A nanobody against Methanosarcina DNA polymerase IV

The binder covers a patch of DNA polymerase IV from Methanosarcina where a helix lies beside a run of β-strand. The target sequence may represent just one domain of the protein.

Target: MKISGSLDILVESVHGSLLKHHFLFKTVTLIVRFEDFSTYTRSRTLPIWTSDLFVIKRTAIQLLSEFMGRRKFRFVGVGVTKFRERDERQTLITDFP

Starting nanobody: QVQLVESGGGLAQAGGSLRLSCAASGRTDSIDMVAWFRQPPGKEREFVAAGDWNLDSTYYADSVKGRFTISRDNAKNTVYLQMNSLKPEDTAVYYCAAVVRESDHFYYSLGYWGQGTQVTVSS

Co-folded model of the target and the binder:
């Protein structure tokens, strides 16, 4: 199964839900299950709060890269955690000398 | 659990039309998006079309835009793929798939697929 097209529609679902509920997130989680039912979970916490679709996609792709190979996926799941409401002011942390 | 069954595949001539059906059952209230994929002979499965369950938003691969249309019959929990202006390169096994909401933490999965239906387009 070609996973990159499948990942796009998963990310659209996650992003649509974030917009509907007006949340920002900080952590992306990926779950993969192979045809032999072996299951792996990976997460990454980002340095900023965001709701950006491309950030979700890029992070999910990075997490998925460990599992790319000859084994076929039975199941792929994407989620986000560590939420905060969008109406709170987002603070950017910048480096200062 | 969600179950999906495709139907409507078959043989068509170039320039012809077919309509595929995907009947959904089980926890259909958990379906967020529905999609069509296809696997051409000797190639990997590729994206064809998708939309949210209400089809408020729809998405198409460039190769099928303007020729294929995704639609849904709300009363039957059935999604359709209308395929017009068929070309030999549309020959593939077509699969429907569901993106399912798995939890309250914005977690979605793609693990519910139909068995596939063969579409063959001859010149």
């Amino acid at each position: 199964m070609k996973i990159s097209g499948s990942l796009d529609i998963l990310v659209e679902s996650v992003h649509g839900s974030l917009l509907k509920h007006h949340f920002l997130f900080k952590t992306v989680t990926l779950i993969v299950r192979f045809e032999d039912f072996s299951t792996y979970t990976r997460s990454r916490t980002l340095p900023i709060w965001t709701s950006d679709l491309f950030v979700i996609k890029r992070t999910a792709i990075q997490l998925l890269s460990e599992f790319m190979g000859r084994r076929k996926f039975r199941f792929v799941g994407v989620g986000v955690t560590k939420f905060r409401e969008r109406d709170e002011r987002q603070t950017l942390i910048t480096d200062f000398p | 659990q969600v179950q999906l069954v495709e139907s409507g595949g078959g043989l068509a001539q170039a320039g012809g039309s077919l309509r595929l059906s995907c009947a959904a059952s089980g926890r259909t209230d958990s379906i967020d998006m529905v999609a069509w994929f296809r696997q051409p002979p000797g190639k990997e499965r590729e994206f064809v079309a998708a939309g949210d369950w209400n089809l408020d938003s729809t998405y198409y691969a460039d190769s099928v835009k303007g020729r294929f249309t995704i639609s849904r019959d709300n009363a039957k929990n059935t999604v359709y793929l209308q395929m017009n202006s068929l070309k030999p390169e549309d020959t593939a096994v077509y699969y429907c798939a569901a993106v399912v909401r798995e939890s309250d933490h914005f977690y979605y999965s793609l693990g519910y697929w139909g068995q596939g239906t063969q579409v063959t387009v001859s010149s």

Residues are numbered sequentially along each chain, not by an antibody scheme. At the start, binder residues 106 to 110 in CDR3 touch both the target helix (S6 to H21) and the strand (F75 to V80), while CDR1, CDR2 and the framework add helix contacts. All structures and outcomes here are computed, and none has been checked by experiment. Each mutant is made from the running best and compared with it.

1. Y59->F, in CDR2, comes out behind in the prediction. The tyrosine rests against target E12, whereas the phenylalanine mutant cannot be placed reliably on the target. Only a hydroxyl has gone, which suggests that this polar group is useful beside the glutamate.

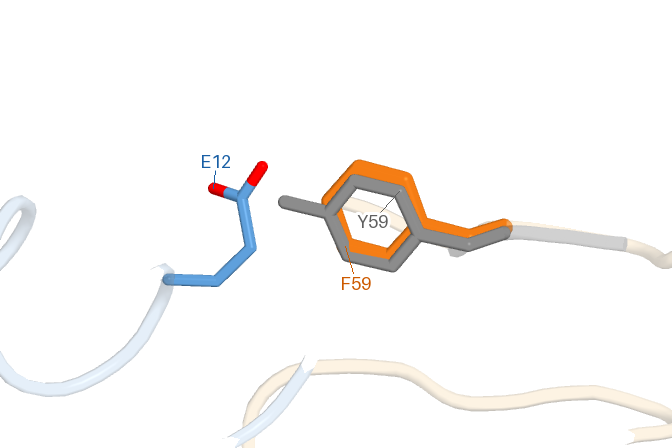
Y59->F near target E12, with the old side chain in gray, the new one in orange and target residues in blue. Only one of the repeated predictions is pictured each time, with dashes for its possible hydrogen bonds; the text follows the consensus of the predictions, so the two can differ.

2. Y59->H also falls behind in the prediction. Histidine keeps the contact with target E12 and adds a hydrogen bond to it, so the contacts alone do not explain the loss. Tyrosine's greater size or reach may matter as well as its polarity.

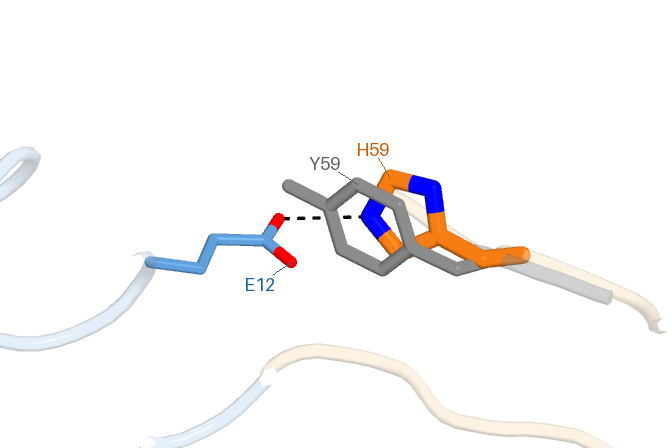
Y59->H beside target E12.

3. With Y108->Q, in CDR3, the mutant comes out behind. The tyrosine lies against target S13, V14 and S17 and hydrogen-bonds to S17. Glutamine keeps S13, V14 and the backbone bond to target V78 but loses S17. A narrow, polar side chain probably covers this helix face less well than a ring.

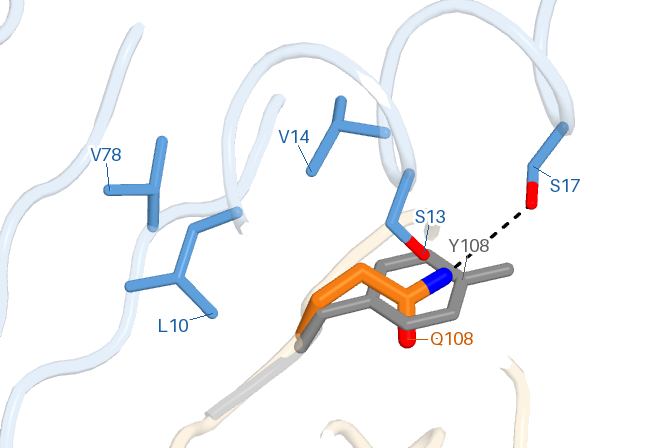
Y108->Q among target L10, S13, V14, S17 and V78.

4. D32->G in CDR1, with Y108->D and G111->I in CDR3, lands far behind in the prediction. No dependable pose emerges. The substitutions remove D32's hydrogen bond to target S13, put a charge where a ring met target V14, and add bulk where glycine only grazed target R74 and F75. Any of these could be responsible.

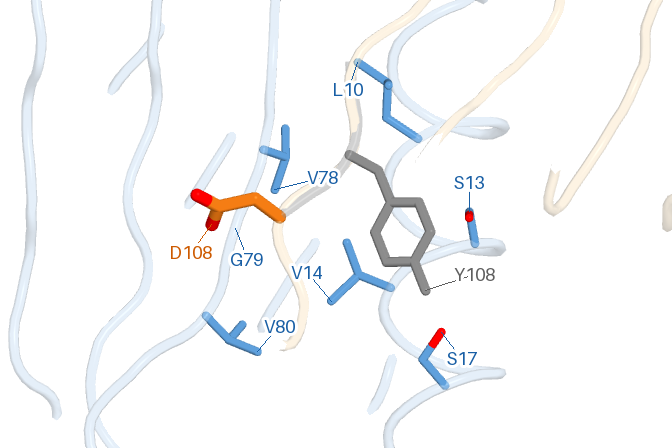
Y108->D with target L10, S13, V14, S17 and V78 to V80.

5. F106->M, in CDR3, comes out about level, and F106 stays. Like phenylalanine, methionine touches target S17, H21, F23, V80 and F83 and keeps the backbone bond to V80. It also reaches target L18. This largely nonpolar site seems to ask for hydrophobic bulk, with or without a ring.

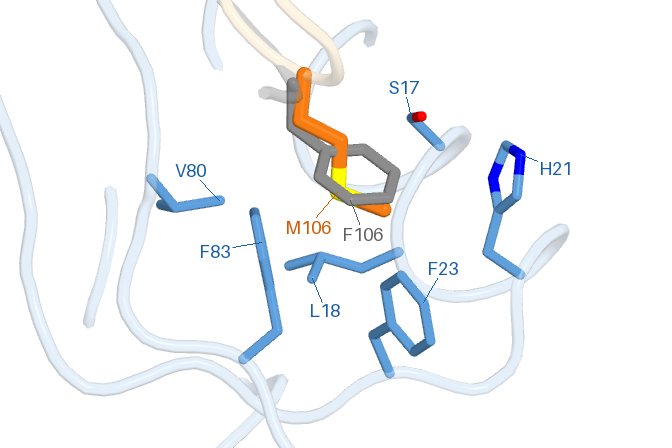
F106->M among target S17, L18, H21, F23, V80 and F83.

6. Y108->F comes out ahead in the prediction and becomes the running best. The ring still covers target S13, V14 and S17, and the backbone bond to target V78 holds. The hydrogen bond to S17 goes, as do binder F37's contact with target G5 and binder L110's with target I9. The contacts do not account for the gain, but the ring appears to be worth more than its hydroxyl.

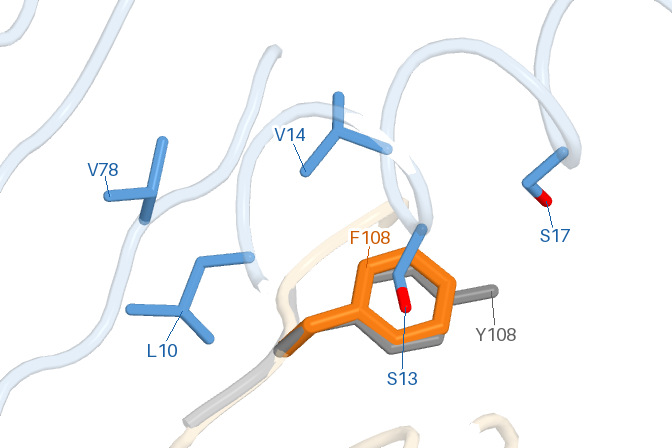
Y108->F among target L10, S13, V14, S17 and V78.

7. The prediction puts D32->S, Y107->R and L110->S far behind, with no reliable placement. In the running best, D32 hydrogen-bonds to target S13, Y107 lies over target I31, F75 and G77 to G79, and L110 meets target S6 and L10. Making both of those CDR3 side chains strongly polar may spoil the nonpolar packing, though the substitutions cannot be judged separately.

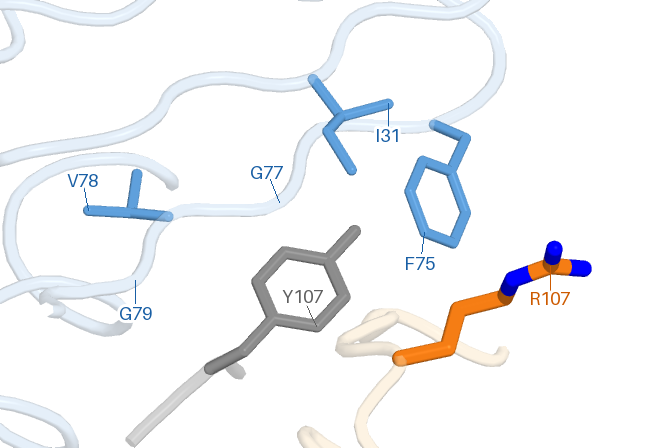
Y107->R, laid onto the earlier design's pose, with target I31, F75 and G77 to G79.

8. Together, F106->G and F108->L come out far behind. The model finds no convincing complex. Glycine leaves nothing to fill the site around target F23 and F83, and leucine replaces the flat ring over target S13, V14 and S17 with a branched shape. Each could contribute.

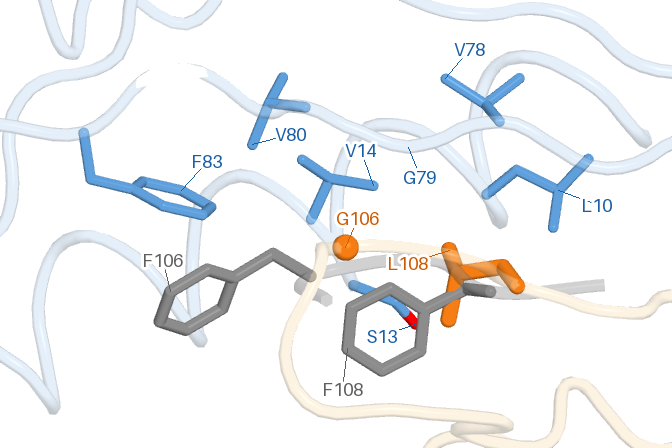
F106->G and F108->L, laid onto the earlier design's pose, with target L10, S13, V14, V78 to V80 and F83.

9. M33->K in CDR1, with S109->T and Y112->F in CDR3, moves ahead in the prediction, and all three are carried forward. Lysine keeps methionine's contact with target I9 and adds a hydrogen bond to target S13. Position 109 shifts from target F75 to G77, and F112 makes a backbone bond to target R74, where the tyrosine had no lasting contact. In the framework, binder E44 gains target M1 and binder F47 loses target I9. This mutant alone cannot assign the credit.

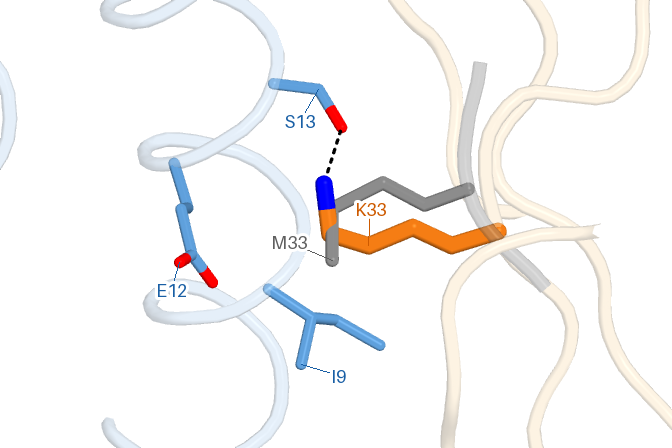
M33->K beside target I9, E12 and S13.

10. D32->Y, H105->F and F112->Y leave the mutant behind in the prediction. Y32 touches target S13 without aspartate's hydrogen bond, and binder K33 loses its own bond to that serine. Y112 gives up the backbone bond to target R74. F105, in CDR3, newly reaches target H21, but that gain may be outweighed by the lost polar contacts.

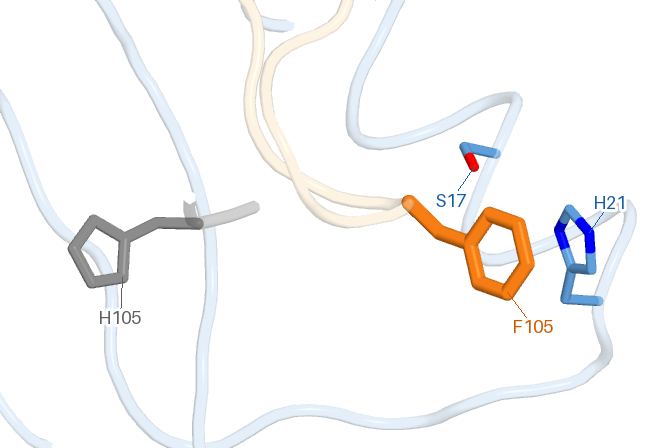
H105->F near target S17 and H21, with the old binder laid onto the new pose.

11. F108->I, by itself, comes out far behind. Phenylalanine spans target S13, V14 and S17, while the isoleucine mutant has no trustworthy pose. Hydrophobicity is apparently not enough here. A side chain that branches next to the backbone may fit poorly where a flat ring lies comfortably.

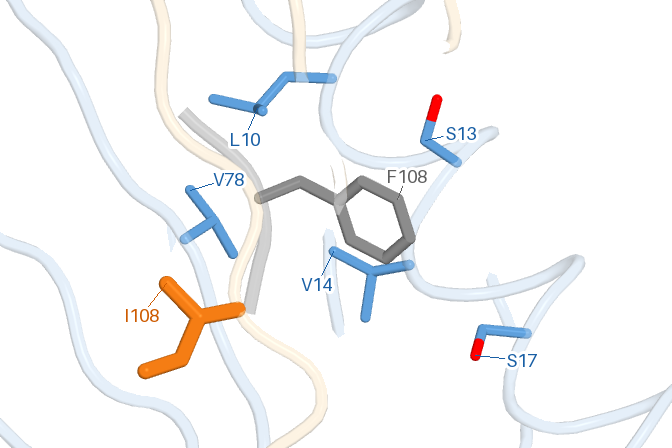
F108->I, laid onto the earlier design's pose, with target L10, S13, V14, S17 and V78.

12. The CDR3 pair H105->P and Y107->H comes out ahead in the prediction, giving a new running best. Position 105, previously without a lasting contact, now hydrogen-bonds through its backbone to target S17, and proline may help hold the loop in shape. H107 keeps target G79 and bonds to target T29, giving up tyrosine's contacts with target I31, G77 and V78. Binder E44 loses target M1. Either substitution could supply the gain.

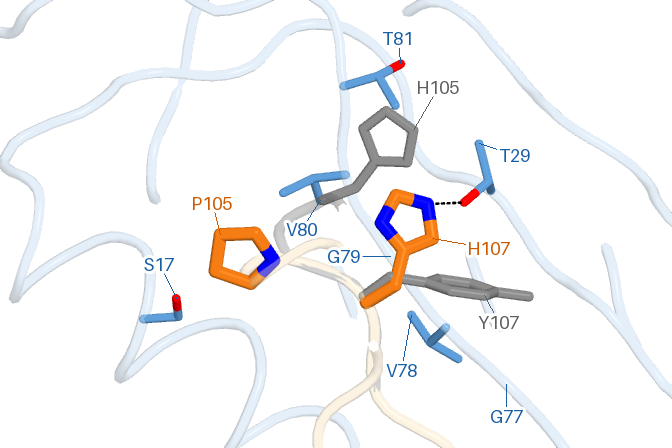
Y107->H and H105->P with target S17, T29 and G77 to T81.

13. H107->F makes little difference to the prediction, so H107 is kept. Phenylalanine trades the hydrogen bond to target T29 for wider contact with target I31, G77 and V78, while binder F106 stops packing against target V80. A polar ring and a nonpolar ring seem to serve about equally over this strand.

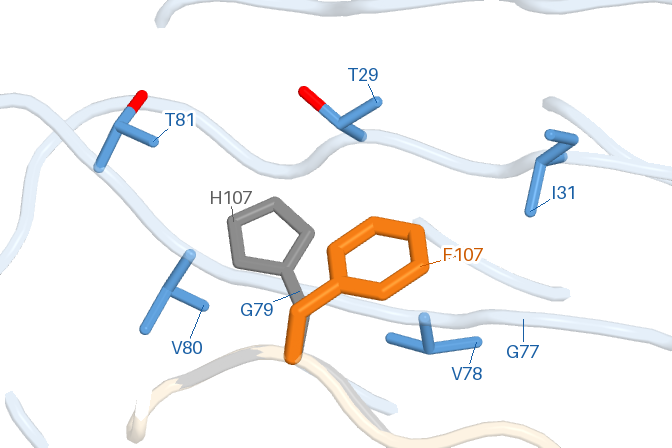
H107->F with target T29, I31 and G77 to T81.

14. S57->T, in CDR2, finishes roughly even and is not kept. Neither side chain touches the target consistently, so the extra methyl group probably has little to act on.

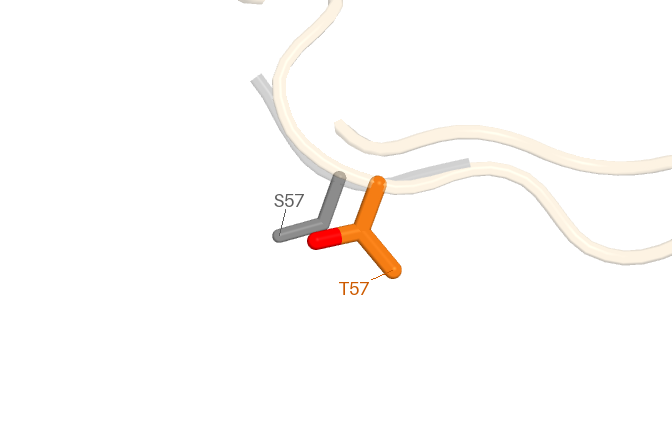
S57->T, with no target residue close enough to draw.

15. L55->R, also in CDR2, comes out ahead in the prediction and is carried forward. Neither leucine nor arginine has a stable contact with the target. The gains appear in the framework, where binder E46 forms a salt bridge with target K2, and binder E44 and F47 regain target M1 and I9. The effect is presumably indirect, and the contacts do not show how it arises.

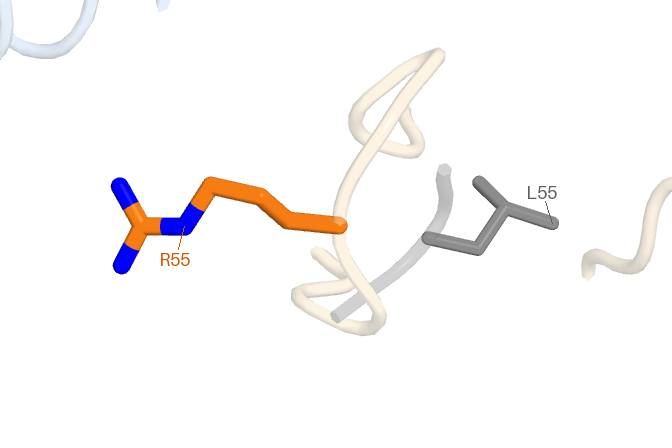
L55->R, with the old binder laid onto the new pose and no target residue close enough to draw.

16. D32->S with Y59->V falls behind in the prediction. Serine only brushes target S13, and binder K33 again loses its hydrogen bond there. Y59, which by now both touches and hydrogen-bonds to target E12, gives way to a valine that just grazes target I9. Both replacements may be too short, and their effects are not separated.

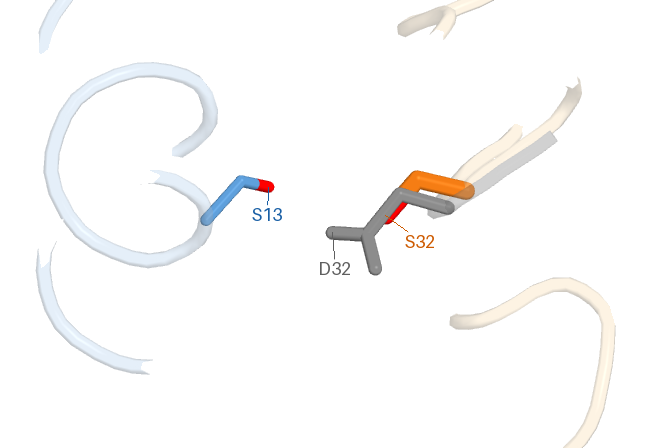
D32->S beside target S13.

17. F106->D comes out far behind. The phenylalanine sits among target S17, L18, H21, F23 and F83, whereas the aspartate mutant yields no reliable complex. Since methionine is tolerated, the likely problem is a short, charged side chain in a site that needs nonpolar bulk.

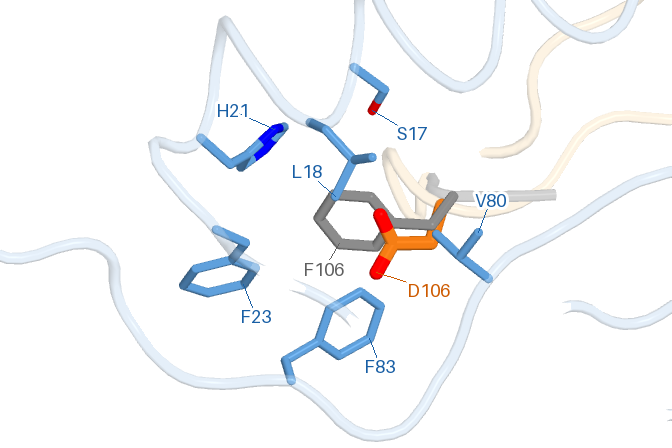
F106->D, laid onto the earlier design's pose, with target S17, L18, H21, F23, V80 and F83.

18. Restoring the starting residue with K33->M puts the mutant far behind in the prediction. Methionine still touches target I9 but cannot replace lysine's hydrogen bond to target S13. Binder E46 also loses its salt bridge with target K2, although binder L110 regains I9. This single substitution isolates the value of lysine in this background, probably as a long nonpolar stem with a polar tip.

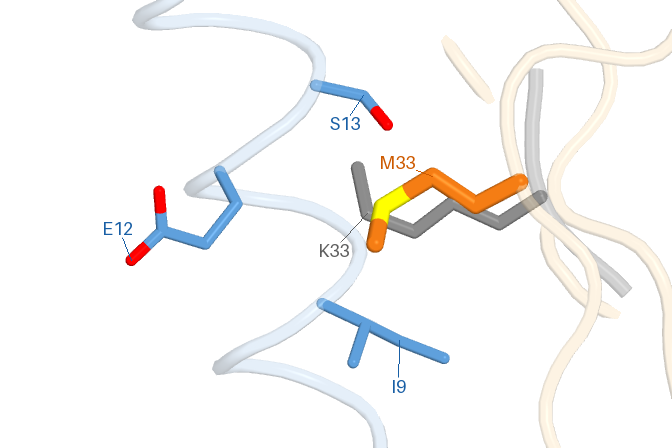
K33->M beside target I9, E12 and S13.

19. K33->Y with A50->L, in CDR2, comes out far behind. Tyrosine loses target I9 and hardly reaches target S13, while L50 touches I9 as alanine did. Binder D32 loses its bond to S13, and binder E44 and E46 lose target M1 and K2. The added bulk may crowd the helix, but neither substitution can be blamed alone.

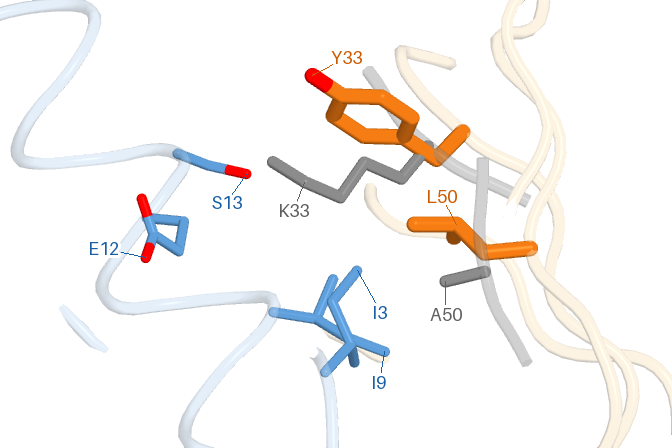
K33->Y and A50->L with target I3, I9, E12 and S13.

The best design overall is mutant 15, which carries M33->K, L55->R, H105->P, Y107->H, Y108->F, S109->T and Y112->F. It comes out far ahead of the start in the prediction, and its interface is modelled with confidence.

Final nanobody: QVQLVESGGGLAQAGGSLRLSCAASGRTDSIDKVAWFRQPPGKEREFVAAGDWNRDSTYYADSVKGRFTISRDNAKNTVYLQMNSLKPEDTAVYYCAAVVRESDPFHFTLGFWGQGTQVTVSS

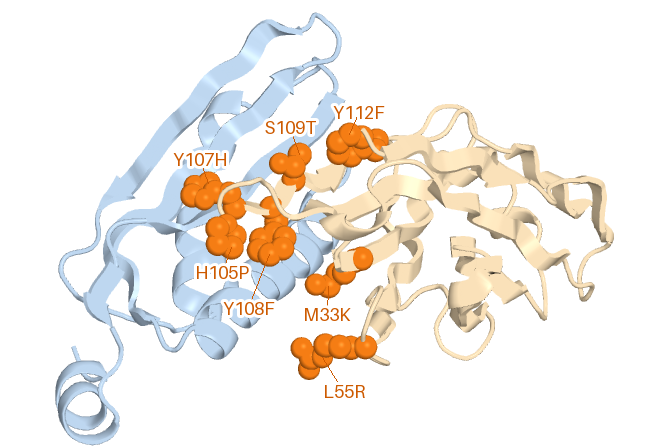
The final complex, with the target in pale blue, the binder in pale orange and the side chains that differ from the start as orange spheres.

For this target, the predictions favor a CDR3 that runs along the strand, with backbone bonds from binder 106, 108 and 110 to target V80, V78 and V76, while its side chains reach the helix. Binder position 106 needs a large nonpolar residue, phenylalanine or methionine. Position 108 favors an aromatic ring, with phenylalanine ahead of tyrosine. Position 107 accepts histidine or phenylalanine. L110, against target S6 and L10, and P105 are part of the best design, though neither is tested alone.

Around target E12 and S13, the predictions favor polar groups with enough reach: lysine at binder 33, tyrosine at 59 and, on evidence only from combined substitutions, aspartate at 32. The binder framework adds contacts with target M1 and K2, and arginine at binder 55 helps without touching the target. The predicted choices to avoid are aspartate at 106, isoleucine or glutamine at 108, methionine at 33, and phenylalanine or histidine at 59.